Charged protein surfaces pose an awkward problem for a binder. Their side chains are already well served by water, so every group that is buried needs a partner worth the exchange. The site considered here, on a nuclear transport factor 2 family protein from Pseudomonadota, is a largely helical surface where acidic and basic residues mingle with a few nonpolar ones.

The target sequence is MSKSFPEITQAIQIYFDGLYEGNIEKLASIFHEDCHLFSISDNFLNWPRDKWLEIVSYRDSPAKLGLERHDKIIFIDLADSNTAVAKVQLAIPPRYFTDYLSLIRVNNNWQIISKTFRTEVHC

The starting nanobody is EVQLVESGGGLVQTGDSLRLSCAASGSLSKILSTAWFRQAPGKQRELVARVFRSGDIDYADFAKVRFTISRDTAKQTVYLQMSSLRPEDTAVYYCAVAILSKRYWGQGTQVTVSS

All structures and shifts in binding described here come from computation, and none has been observed experimentally. Residues are numbered sequentially along each chain, without an antibody numbering scheme. Each candidate makes changes to the incumbent, the best nanobody so far, and is compared with it. The first incumbent is the starting sequence, which the model cannot place on the target with confidence.

With tyrosine in place of Phe52 in CDR2 and leucine in place of Arg103 in CDR3, predicted binding is reduced. The pair adds a hydroxyl and removes a positive charge, but neither complex is modelled reliably enough for contacts to explain the result.

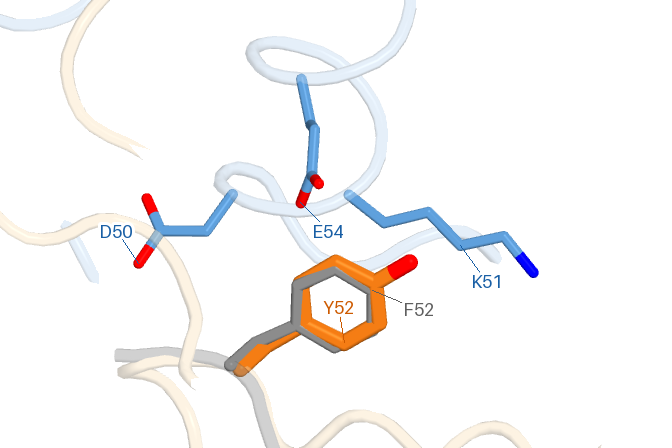
Tyrosine in place of Phe52 near target Asp50, Lys51 and Glu54, with the old side chain gray, the new one orange and target residues blue. These views use one predicted model apiece and draw its polar contacts as dashes; only those that persist from model to model count as bonds in the text.

Valine in place of Ser101 in CDR3 is predicted to diminish binding. A hydrogen-bonding side chain becomes a branched hydrocarbon, though with the placement still uncertain, no particular contact can be blamed.

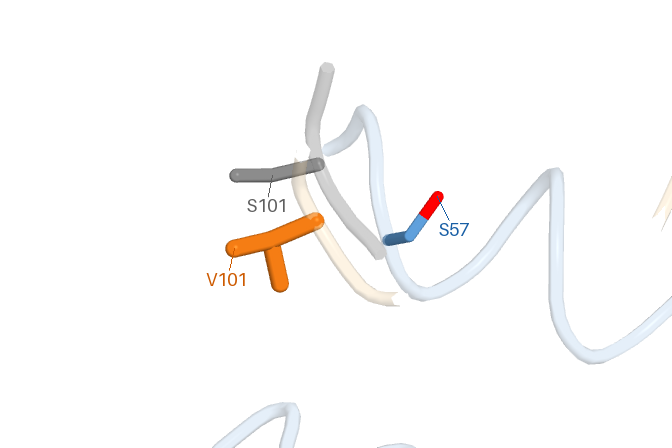
Valine in place of Ser101, with target Ser57.

Leucine in place of Asp56 in CDR2 improves the modelled interface. The nanobody now has a credible pose, with the leucine against target Pro48 and Lys51. A proline ring and a lysine's hydrocarbon stem both suit a nonpolar neighbor, and shedding a negative charge may also help on an acid-rich surface. This candidate becomes the incumbent.

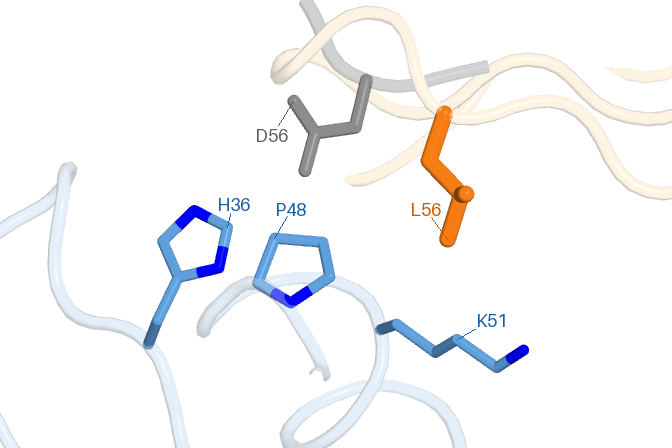
Leucine in place of Asp56, with target His36, Pro48 and Lys51.

The next candidate has tyrosine in place of Phe52 and lysine in place of Ala98 in CDR3, and predicted binding is improved. Tyrosine rests against target Asp50, Lys51 and Glu54, as phenylalanine did. Where alanine only grazed target Glu54, lysine lies along it and hydrogen-bonds to target Ser57, although binder Leu32 loses touch with Glu54. The longer reach and positive charge plausibly help, but the two changes cannot be credited separately. Both are carried forward.

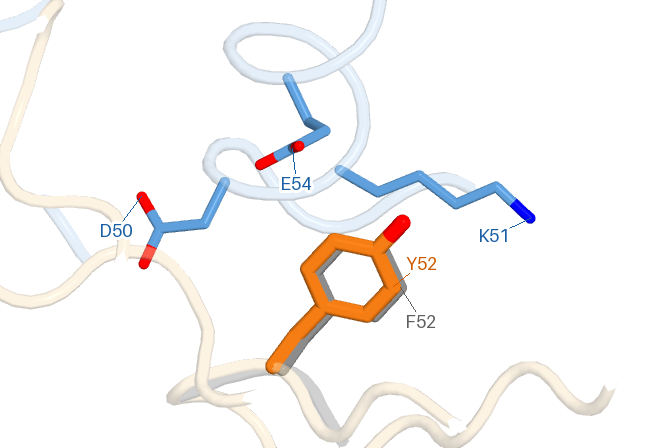
Tyrosine in place of Phe52, with target Asp50, Lys51 and Glu54.

Given asparagine in place of Asp58 in CDR2 and glutamine in place of Ser101, the modelled interface deteriorates. The neutral amide cannot keep the aspartate's salt bridge to target Lys51, and binder Leu56 also slips off that lysine. Glutamine stays against target Ile24 but trades the serine's hydrogen bonds with target Glu25 for one to the backbone of target Gly22. Binder Leu100 gains contact with Ile24, apparently too little compensation.

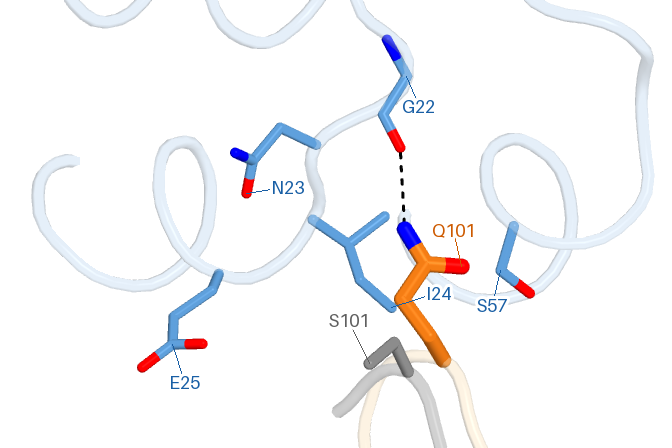
Glutamine in place of Ser101, with target Gly22, Asn23, Ile24, Glu25 and Ser57.

Valine in place of Leu56, together with phenylalanine in place of Leu100 in CDR3, reduces predicted binding. The shorter valine keeps target Pro48 but no longer reaches Lys51. Phenylalanine extends the leucine's contact with target Glu25 to Ile24 and Ala28, while neighboring binder Ser101 loses its contact with Ile24 and a hydrogen bond to Glu25. The larger ring may be gaining ground at its neighbor's expense.

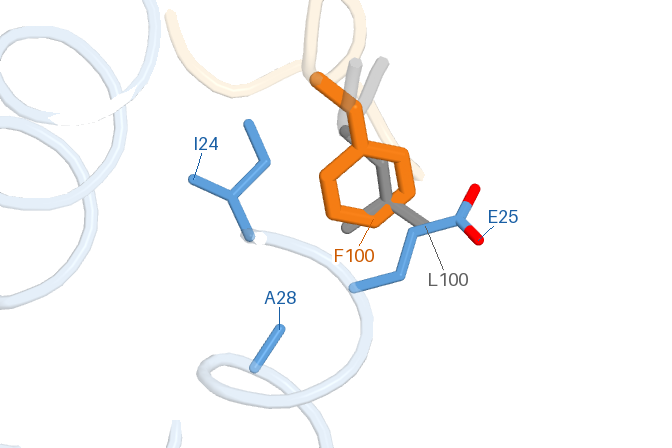
Phenylalanine in place of Leu100, with target Ile24, Glu25 and Ala28.

When phenylalanine stands in place of both Tyr52 and Leu100, predicted binding falls sharply. The pose becomes unreliable, leaving no trustworthy counterpart to the old contacts with target Asp50, Lys51, Glu54 and Glu25. Phe100 was compatible with a defined pose in the previous candidate, which hints that the tyrosine hydroxyl matters, though the change is not isolated.

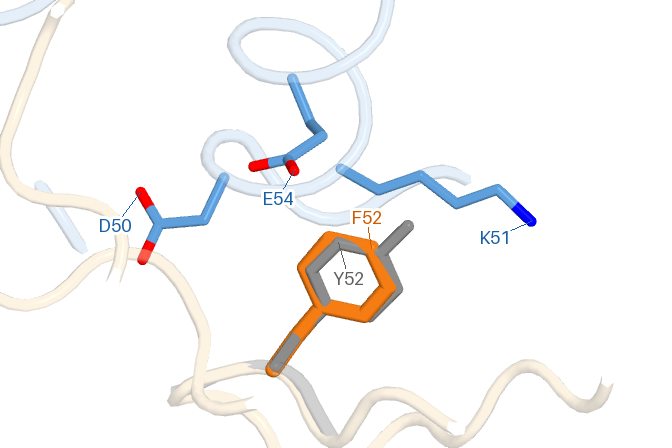
Phenylalanine in place of Tyr52, with target Asp50, Lys51 and Glu54.

Aspartate in place of Tyr52 is predicted to diminish binding greatly. The model can no longer settle on a placement. The likely reason is that a broad ring covering target Asp50, Lys51 and Glu54 gives way to a small carboxylate, which the target's acids would repel.

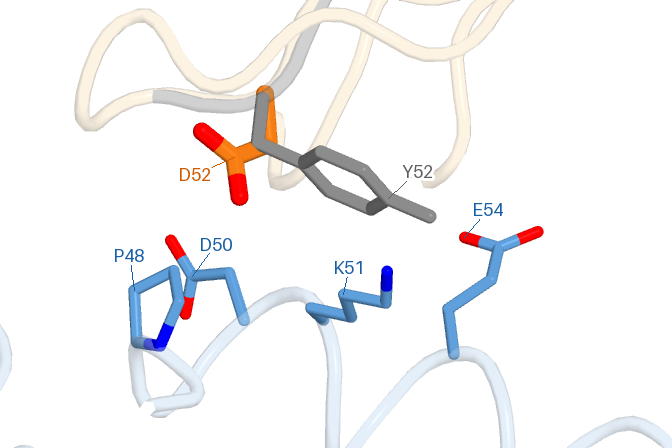
Aspartate in place of Tyr52, overlaid on the incumbent's pose, with target Pro48, Asp50, Lys51 and Glu54.

Glutamate in place of Asp58 leaves predicted binding essentially unchanged. The longer acid keeps the salt bridge to target Lys51, although binder Ser101 loses a hydrogen bond to target Glu25. Charge seems to matter more than length here, and the incumbent keeps its aspartate.

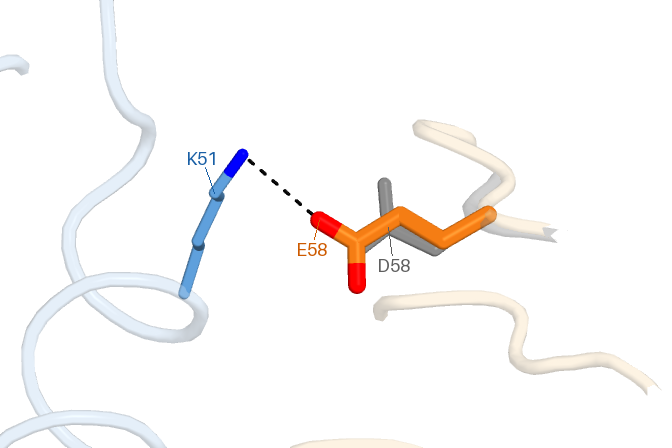
Glutamate in place of Asp58, with target Lys51.

Leucine in place of Ile31 in CDR1 is predicted to boost binding. Both isomers merely brush target Asp50, so contacts do not explain the gain, which might reflect how the loop accommodates a differently branched side chain. Leu31 joins the incumbent.

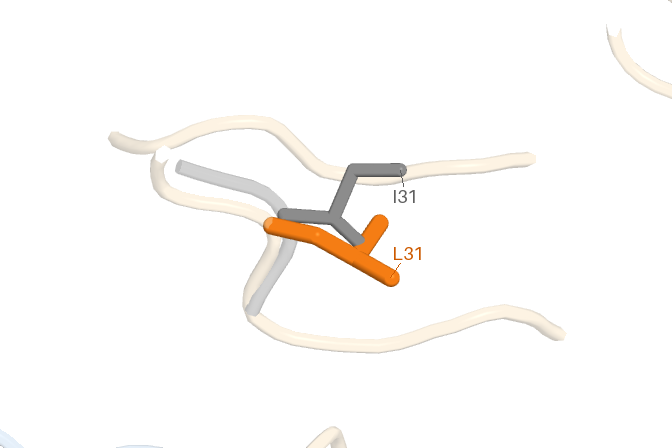
Leucine in place of Ile31, with no target residue near enough to draw.

With aspartate in place of Leu31, predicted binding is reduced. Contact with target Asp50 remains marginal, while binder Arg53 loses its salt bridge to target Asp34 and its hydrogen bond to the backbone of target Glu33. An added negative charge may be unwelcome near these acids even without close contact.

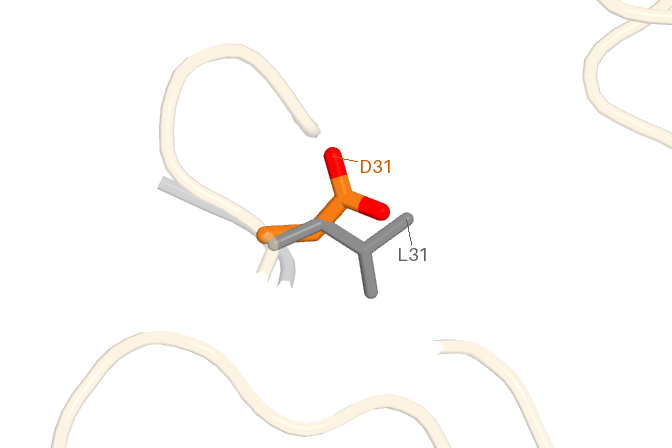
Aspartate in place of Leu31, with no target residue near enough to draw.

Histidine in place of both Arg50 and Arg53 in CDR2 makes the modelled interface deteriorate severely. At binder position 50, close packing and a salt bridge with target Glu54 dwindle to a hydrogen bond. At position 53, salt bridges to target Glu33, Asp34 and Asp50 give way to glancing contact with Glu33 and Asp50. Binder Leu56 also leaves target Lys51. Histidine, shorter and mostly neutral, cannot reproduce arginine's ion pairs, but this candidate does not show which loss counts.

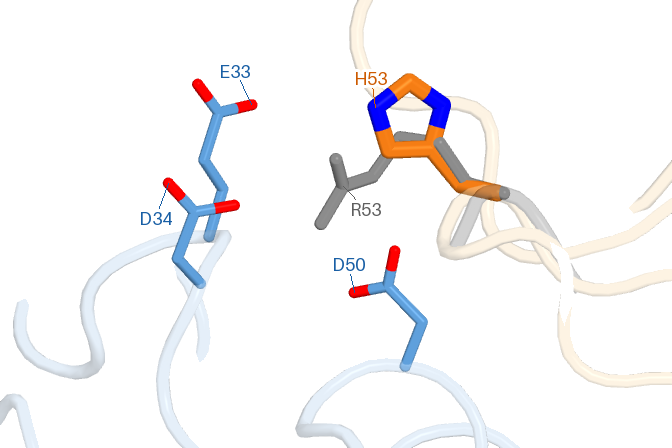
Histidine in place of Arg53, with target Glu33, Asp34 and Asp50.

Threonine in place of Ser29 in CDR1 makes no appreciable difference to predicted binding. Neither residue holds a lasting contact with the target, so the extra methyl group presumably has little to act on. Serine stays.

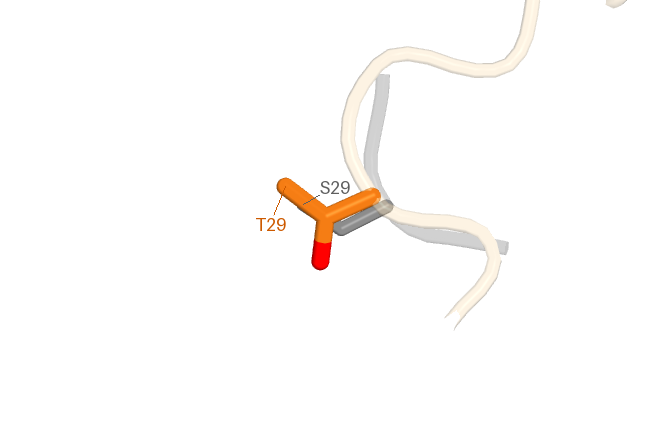
Threonine in place of Ser29, with no target residue near enough to draw.

A candidate with arginine in place of Leu32 in CDR1 and glutamine in place of Arg103 shows greatly reduced predicted binding. Arg32 keeps the leucine's contacts with target Asp50 and Leu53 and adds a salt bridge to target Glu54, whereas Gln103 gives up the bridge to that glutamate and disengages. Binder Lys98 also gains a bridge to Glu54, but binder Ser33 loses its hydrogen bond there. Binder Ser101 replaces Leu100 in lying against target Glu25. Additional salt bridges need not make a better interface, perhaps because they displace well-fitted partners.

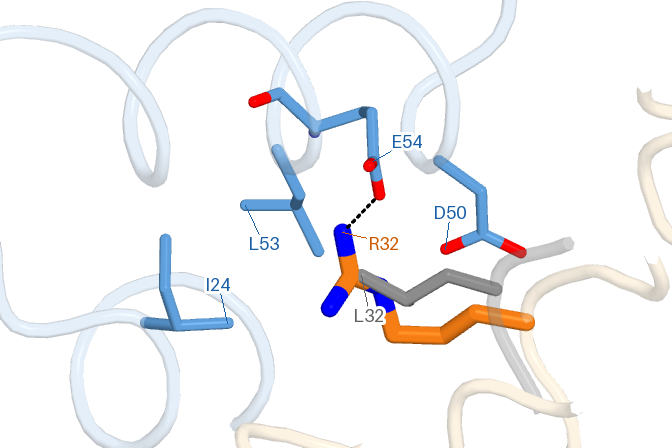
Arginine in place of Leu32, with target Ile24, Asp50, Leu53 and Glu54.

For histidine in place of Arg53 alone, predicted binding is about the same. The salt bridges to target Glu33, Asp34 and Asp50 vanish, as does the hydrogen bond to the Glu33 backbone. Their value may be offset by the cost of displacing water and by the arginine's closeness to the like charge of target Arg49. The earlier double-histidine loss therefore points to binder Arg50, alone or in combination. The incumbent retains Arg53.

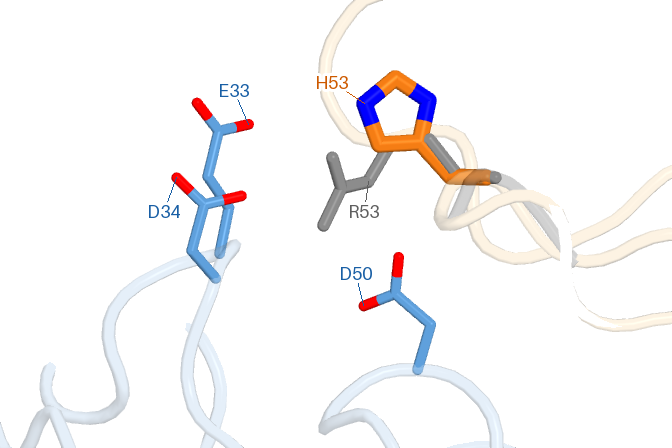
Histidine in place of Arg53 as a single change, with target Glu33, Asp34 and Asp50.

Arginine in place of Ser33 in CDR1 is predicted to diminish binding drastically. Serine hydrogen-bonds to target Glu54, whereas with arginine no dependable pose emerges. Although the charge is complementary, the side chain is probably too large for this spot.

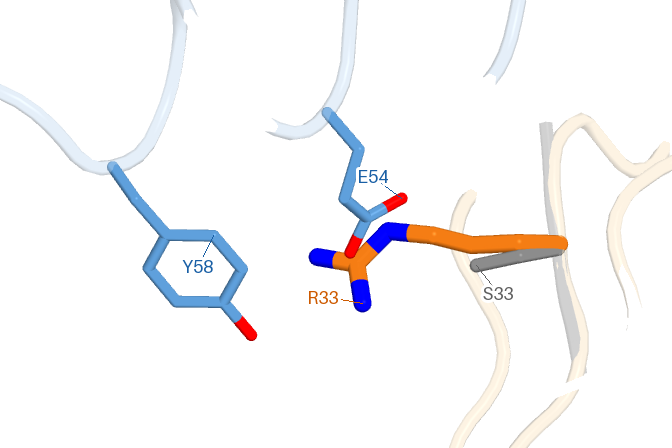
Arginine in place of Ser33, overlaid on the incumbent's pose, with target Glu54 and Tyr58.

With histidine in place of Leu31 and tryptophan in place of Arg103, the modelled interface deteriorates badly. The incumbent's light touch on target Asp50 and its Arg103 salt bridge to target Glu54 give way to an uncertain placement. Lost charge or added bulk could be responsible, at either position.

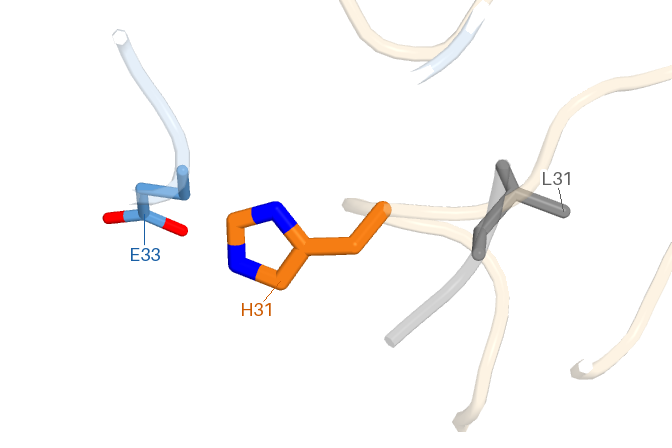
Histidine in place of Leu31, overlaid on the incumbent's pose, with target Glu33.

Threonine in place of both Leu32 and Ser33 brings a large drop in predicted binding. Again the pose is unresolved. Threonine offers less nonpolar surface than leucine to target Asp50 and Leu53, and its methyl group may crowd the spot where serine bonds to target Glu54, but these effects are not separated.

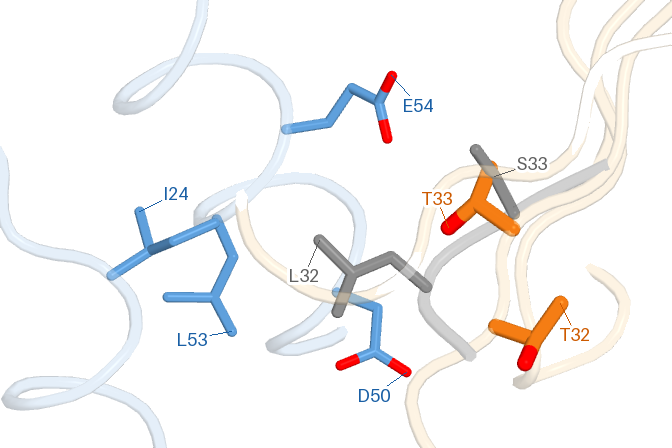
Threonine in place of Leu32 and Ser33, overlaid on the incumbent's pose, with target Ile24, Asp50, Leu53 and Glu54.

Glycine in place of Lys30 and methionine in place of Thr34, both in CDR1, improve predicted binding. Neither position engages the target steadily, before or after. Binder Leu32 regains contact with target Glu54, while binder Arg103 gives up its salt bridge there. The effect seems indirect, perhaps through glycine's flexibility or methionine's packing within the nanobody. Both changes are kept.

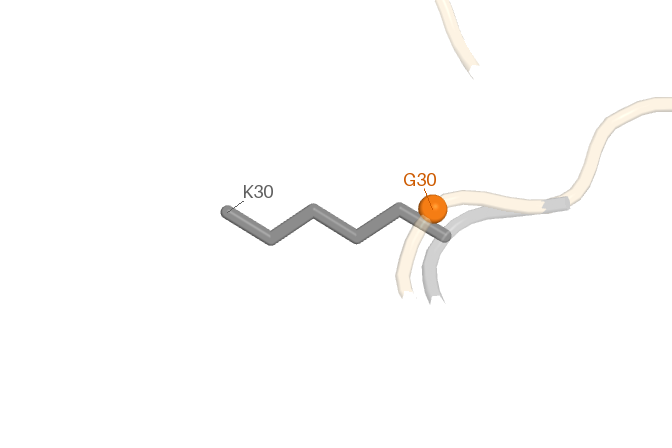
Glycine in place of Lys30, with no target residue near enough to draw.

This candidate is the best overall, with a confidently modelled interface and far better predicted binding than the start. It carries Gly30, Leu31, Met34, Tyr52, Leu56 and Lys98.

Its sequence is EVQLVESGGGLVQTGDSLRLSCAASGSLSGLLSMAWFRQAPGKQRELVARVYRSGLIDYADFAKVRFTISRDTAKQTVYLQMSSLRPEDTAVYYCAVKILSKRYWGQGTQVTVSS

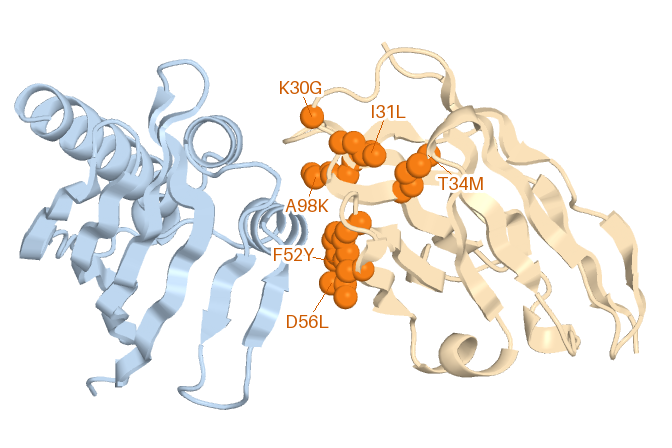
The final complex, with the target pale blue, the binder pale orange and side chains that differ from the start as orange spheres.

The predictions favor a binder organized around target Asp50, Lys51 and Glu54. Glu54 takes a salt bridge from binder Arg50 and a hydrogen bond from the small Ser33, while binder Leu32, Tyr52 and Lys98 lie against it. Position 52 is best served by an aromatic ring, apparently tyrosine, and position 32 by a leucine that also reaches target Asp50 and Leu53. Target Lys51 suits an acid of either length at binder position 58, and target Pro48 suits a leucine at 56.

In CDR3, the favored arrangement sets Leu100 against target Ile24 and Glu25, with Ser101 hydrogen-bonded to Glu25. Binder Lys98 and Arg103 rest against target Tyr58, the arginine also hydrogen-bonding to it. Every candidate lacking Arg103 has reduced predicted binding, though each carries another change too. Binder positions 29 and 53 appear more tolerant, and CDR1 residues with little or no target contact can still matter.

The predictions disfavor acids at binder positions 31 and 52, bulk at 33, and probably the loss of charge at 50 or 58. On this acid-rich surface, they favor positive charge only where the side chain carrying it also fits.